# Side-chain replacements in a nanobody against a deaminase domain

The target was a CMP/dCMP-type deaminase domain-containing protein.

Target sequence: MNLTKKQIETLKKLMINSAKKGNLANSGMVIGGGRIIATSESLVVTNHNATDHSERMLVEKVCKKYQSHYTPDLTMVTVCQPCLMCLSACSQAGYNKIAYIIPAQKYVDKIPWMSDNTKINVGKTAKTMTDPIEFVQLPQYETEFSKVFEKVMIHHLTK

Starting nanobody (numbered sequentially, like the target): QVQLVESGGGLVQPGGSLRLSCAASGFTFSDYFMNWYRQVPGQGLEWVTSIWDETARFYADSVKGRFTVSRDNPKSTVSLQMNSLKPEDTGVYYCMAFDTEDVDIEHWGQGTQVTVSS

This is the structural model for those sequences.
Amino acid sequence: MNLTKKQIETLKKLMINSAKKGNLANSGMVIGGGRIIATSESLVVTNHNATDHSERMLVEKVCKKYQSHYTPDLTMVTVCQPCLMCLSACSQAGYNKIAYIIPAQKYVDKIPWMSDNTKINVGKTAKTMTDPIEFVQLPQYETEFSKVFEKVMIHHLTK
Amino acid sequence: QVQLVESGGGLVQPGGSLRLSCAASGFTFSDYFMNWYRQVPGQGLEWVTSIWDETARFYADSVKGRFTVSRDNPKSTVSLQMNSLKPEDTGVYYCMAFDTEDVDIEHWGQGTQVTVSS
């Protein structure tokens, strides 16, 4: 799976804005028919809500947009690897693919709150769901997005 | 052409204060994230503080509560108020700017020396 230039720039702008507000430098988009359906940043700190991850809020936005609890055959694209909560949210809405750029384990030693699922294989869990979800990394974008992440998360990475 | 010029360094006793300034030119100042780094003798560059806008200020743990960063967008300046200075704050302080549209492009000043010594 390859991202368009517009999709890459959108994800970068949103993850920068997320970090600027004090949240994890994360963002996501939902893609259907090759088009951006919705976008979101992470707002956990901003909204004082532990569940306001980019992915979960995107599921909510898309359900509201289509006035349906079930929006099948969509792809979730995120900067940071989704946690178990966000995988489950996508599963509930009928998504068939989740693609992420930065593995959670890359920064978890310095930012332990970035992921607490190092003992749970989210990718294997995605395959065991009633309707399996393709859970893949986009490694071709990892270096580019990691440079952005490290610059805007420097206050967490230099503790 | 982009320029960043630091000023306000000097020699100060432990417990003293200094105010550094960084004057920027050659770019739209409000579009840039501004940062302070320092080079401590015998060590590499160390991130000190960032100010990305009026609400996004971040500090290294070693300077929290003692240093205050501010920016004046109309004057294209960043200031670093350094209070309760310690000998370990000695170093060359650099102003750095990066554009959120291309974070690989960094602009650096020449630095200003801060020496905290009896």

All structures and effects reported here come from computational prediction, not from measurement.

1. Versus the starting design, the first incumbent, F58Q/D104Q was predicted to bind worse. In CDR2, glutamine still lay against target H155, as phenylalanine had, but in CDR3, Q104 gave up the aspartate's contact with target K147. Losing an aromatic ring beside a histidine or a negative charge beside a lysine could each explain the decline.

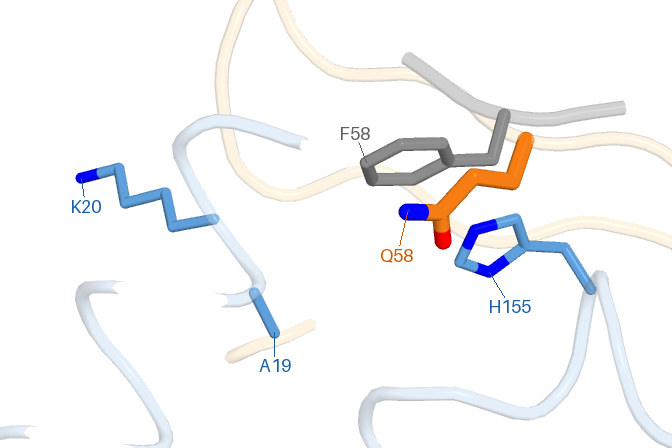
F58Q beside target A19, K20 and H155, with the old side chain gray, the new one orange and target residues blue. Only one of the repeated predictions is pictured each time, with dashes for its possible hydrogen bonds; a bond that most other predictions lack is treated as absent in the text.

2. With W52V, expected binding fell far below that of the incumbent. The CDR2 tryptophan had rested against target K20 and V152, and the mutant could not be placed reliably on the target. Valine was probably too small to span those residues.

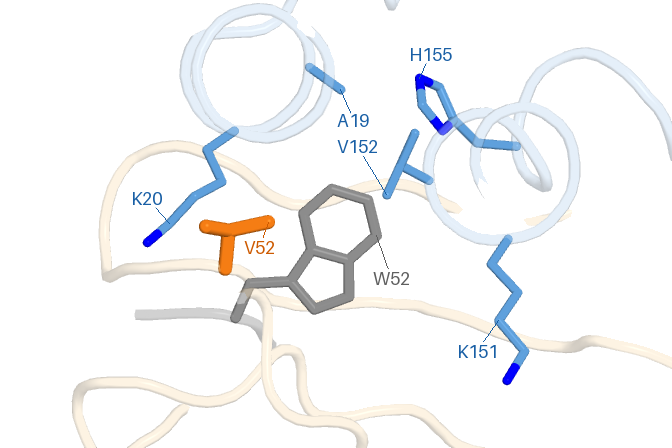
W52V with target A19, K20, K151, V152 and H155.

3. A56G/V103L likely ranked far below the incumbent as a binder. A56 in CDR2 had touched target K20, while V103 in CDR3 had met target V148 and hydrogen-bonded through its backbone to K151. No dependable complex emerged. Glycine may have loosened one loop, or leucine crowded the other.

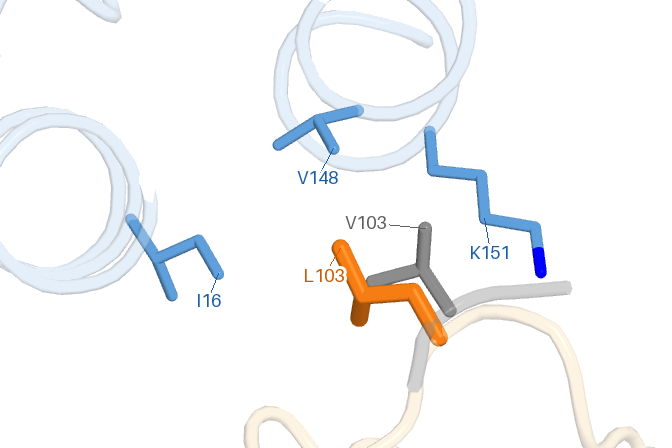
V103L with target I16, V148 and K151.

4. The predicted affinity conferred by D53S exceeded that of the incumbent. This CDR2 position traded a salt bridge with target K20 for close contact and a hydrogen bond to that lysine's backbone. Binder S30 also gained a hydrogen bond to K20, and binder F33 and W52 made new contacts with target V152. The small, neutral hydroxyl apparently allowed a closer fit worth more than the charge pair. This mutant became the incumbent.

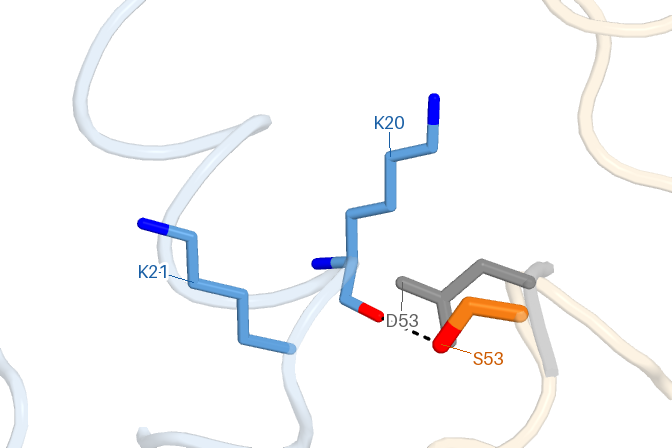
D53S near target K20 and K21, with the old binder laid onto the new pose.

5. In silico, the affinity of S53A/F58G declined sharply relative to the incumbent. Alanine removed the hydroxyl suited to bonding with the target K20 backbone, and glycine removed the ring beside target H155. The binding geometry became uncertain, and either loss could have been responsible.

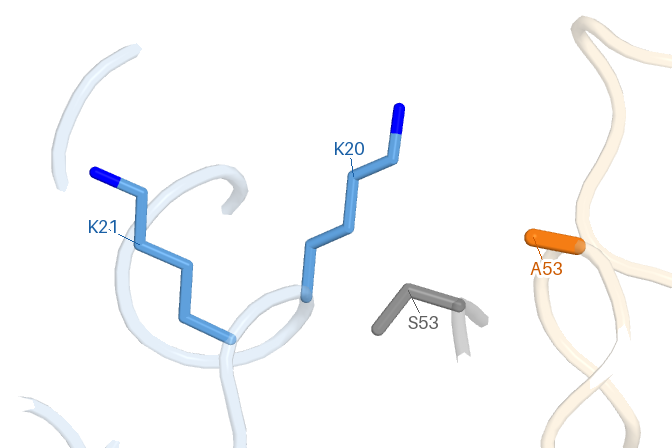
S53A near target K20 and K21.

6. Versus the incumbent, F58N/E106S was predicted to bind far worse. F58 had lain against target H155, and E106 in CDR3 had formed a salt bridge with target K151. Their small polar substitutes offered neither a ring nor a charge, which may explain why no convincing complex was found.

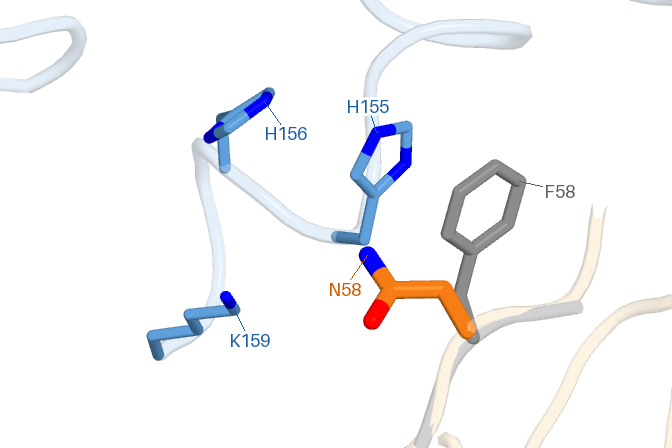
F58N with target H155, H156 and K159, the mutant laid onto the earlier design's pose.

7. For S30G/F58W/F98R/V103L, binding was expected to decrease greatly relative to the incumbent. The original residues had engaged target K20 (from CDR1), H155, K151/V152 and V148/K151, respectively, and the mutant had no trustworthy placement. Arginine at CDR3 position 98 would bring positive charge near target K151, a plausible liability, although four simultaneous replacements obscured the cause.

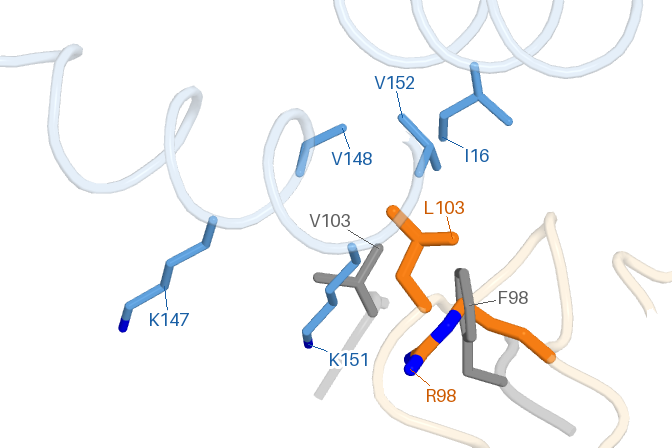
V103L and F98R with target I16, K147, V148, K151 and V152.

8. With T55A/F58Y/F98L/T100A, the binder likely ranked below the incumbent. In CDR2, A55 lost threonine's hydrogen bond to the target K21 backbone, while Y58 preserved the contact with target H155. In CDR3, L98 kept target K151 but lost V152, and A100 only grazed target I16, which threonine had met directly. Thinner nonpolar contact from CDR3 offered one explanation.

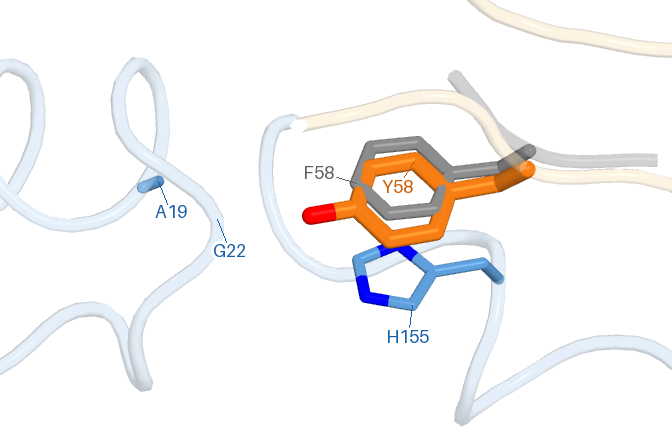
F58Y with target A19, G22 and H155.

9. The computed affinity of T55A/F58Y surpassed that of the incumbent. Y58 again met target H155, and A55 only brushed target K21 and G22, so the threonine's hydrogen bond was dispensable here. The contacts did not explain the gain. The comparison did, however, trace the previous decline to F98L, T100A or both. Both CDR2 replacements were carried forward.

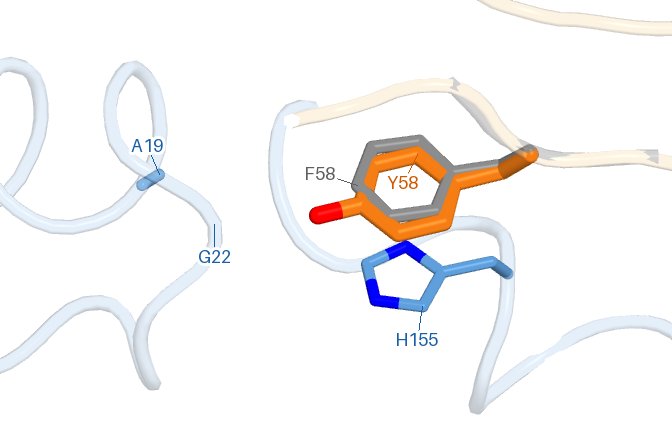
F58Y near target A19, G22 and H155.

10. In silico, the affinity of F98Y/E101F dropped far below that of the incumbent. Y98 retained target K151 but lost phenylalanine's contact with V152. F101 in CDR3, like the glutamate before it, scarcely reached target K13, so its ring apparently found little to cover. Binder D104 gained a salt bridge with target K151, while binder S53 lost its snug fit against K20.

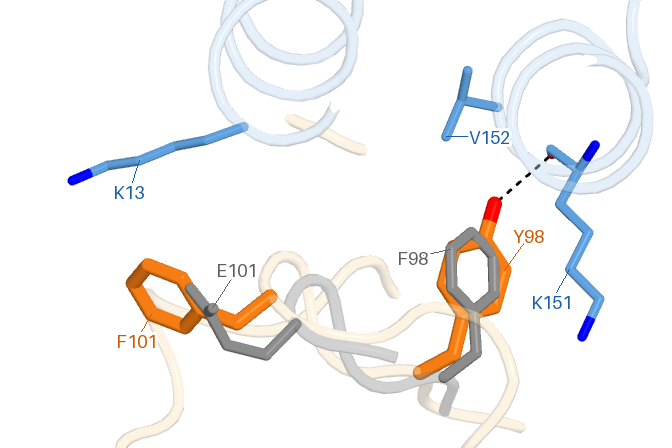
F98Y and E101F with target K13, K151 and V152.

11. Versus the incumbent, F98Y alone was predicted to bind far worse. Tyrosine stayed against target K151 and added a hydrogen bond to its backbone, but contact with V152 again disappeared. In this setting, the new bond apparently did not repay the cost of accommodating a hydroxyl.

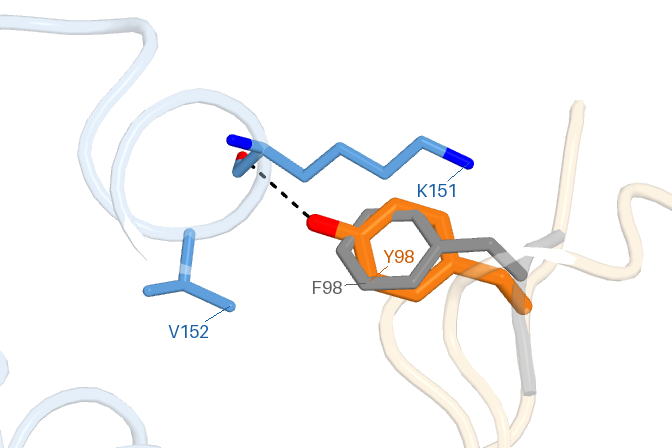
F98Y beside target K151 and V152.

12. For W52F/F98Y, binding was expected to decrease relative to the incumbent. W52 had touched target A19, K20, V152 and I154 and hydrogen-bonded to the V152 backbone. Phenylalanine, smaller and lacking the indole NH, kept only contact with V152. Y98, however, held both target K151 and V152 along with its hydrogen bond, which may explain why the decline was milder than with F98Y alone.

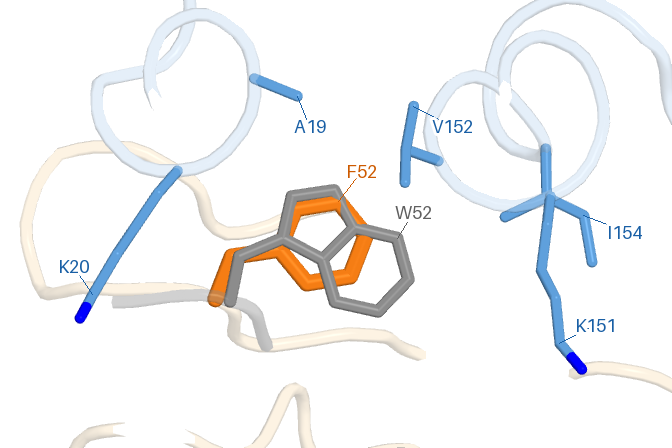
W52F with target A19, K20, K151, V152 and I154.

13. With D104E, the binder likely ranked alongside the incumbent. Glutamate preserved the aspartate's salt bridge with target K147 and also lay along that lysine. Either acid seemed adequate, and the incumbent kept D104.

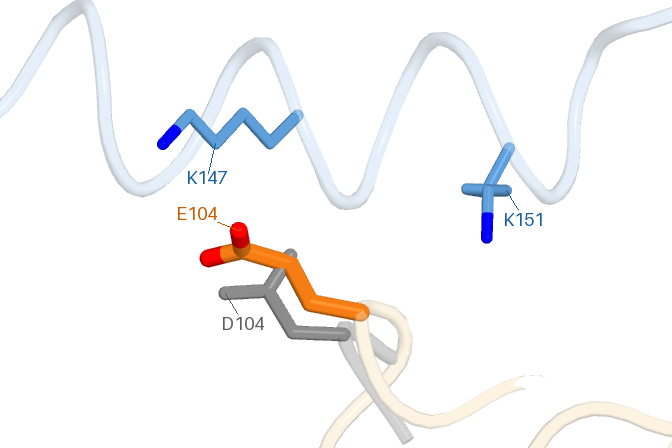
D104E with target K147 and K151.

14. The predicted affinity of S53N/A56G trailed far behind that of the incumbent. N53 lost serine's hold on target K20, and G56 lost alanine's faint contacts with target A19, K20 and G22. Binder S30 and F33 also released K20, and F33 left target I16. A bulkier residue at 53 or a more flexible backbone at 56 may have unseated both loops.

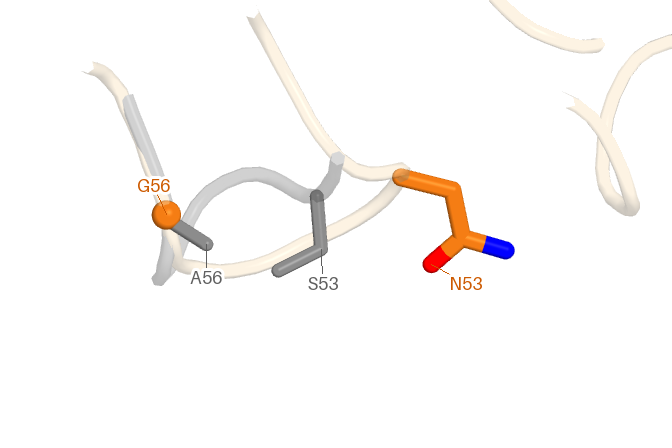
S53N and A56G, with the old binder laid onto the new pose and no target residue close enough to be drawn.

15. In silico, the affinity of M34L/F98Y/T100A/E101F improved over the incumbent. Position 34 in CDR1 made no lasting target contact before or after. Y98 lost target V152 but lay against K151 and bonded to its backbone, and A100 maintained contact with target I16. F101 now covered target K12, K13 and I16, where a ring could exploit isoleucine and the lysines' hydrocarbon stems. Since F98Y/E101F had fared poorly, M34L, T100A or both made the difference, perhaps by letting CDR3 settle differently. All four replacements were kept.

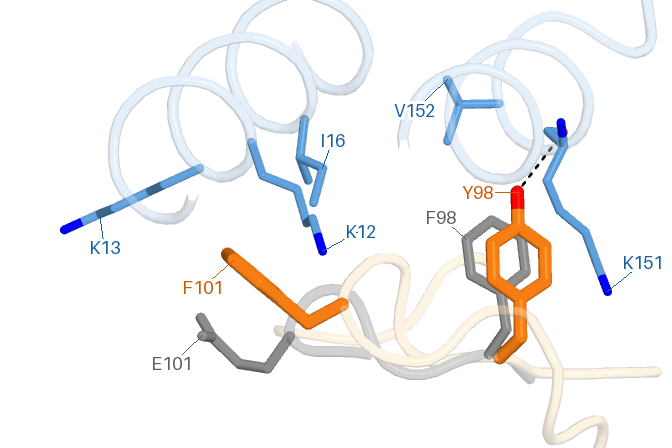
F98Y and E101F with target K12, K13, I16, K151 and V152.

The best design overall was M34L/D53S/T55A/F58Y/F98Y/T100A/E101F, which had a confidently modelled interface and was predicted to bind far better than the start.

Final sequence: QVQLVESGGGLVQPGGSLRLSCAASGFTFSDYFLNWYRQVPGQGLEWVTSIWSEAARYYADSVKGRFTVSRDNPKSTVSLQMNSLKPEDTGVYYCMAYDAFDVDIEHWGQGTQVTVSS

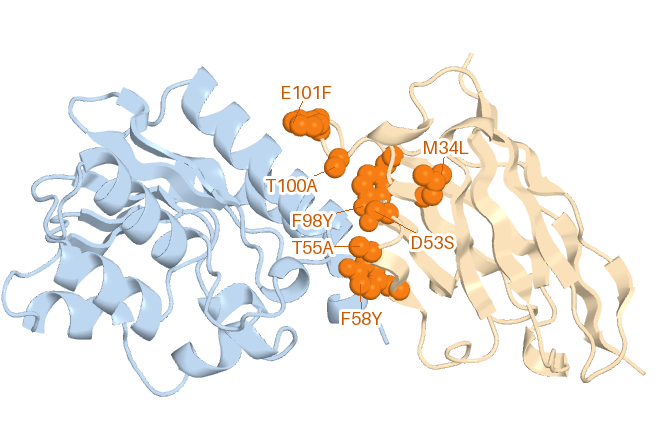
The final complex, with the target pale blue, the binder pale orange and side chains that differ from the start as orange spheres.

For this lysine-rich helical surface, the predictions favor aromatic cover supported by backbone hydrogen bonds. Binder F33 and W52 span target K20 and V152, while framework W47 meets target I154, H155 and T158. Position 53 suits serine, which bonds to the target K20 backbone. Position 58 suits phenylalanine or tyrosine against target H155, with tyrosine kept together with A55. In CDR3, V103 lies against target K147, V148 and K151, and acids at 104 and 106 pair with target K147 and K151, respectively. Y98 and F101 were favored only in the company of L34 and A100.

The predictions argue against shrinking W52 or introducing Y98 alone. Glycine at 56, leucine at 103, arginine at 98, non-aromatic residues or tryptophan at 58, and loss of either CDR3 acid also warrant caution, although each appeared only alongside other replacements. Nor does every target lysine call for an acid, since serine was preferred to aspartate beside K20.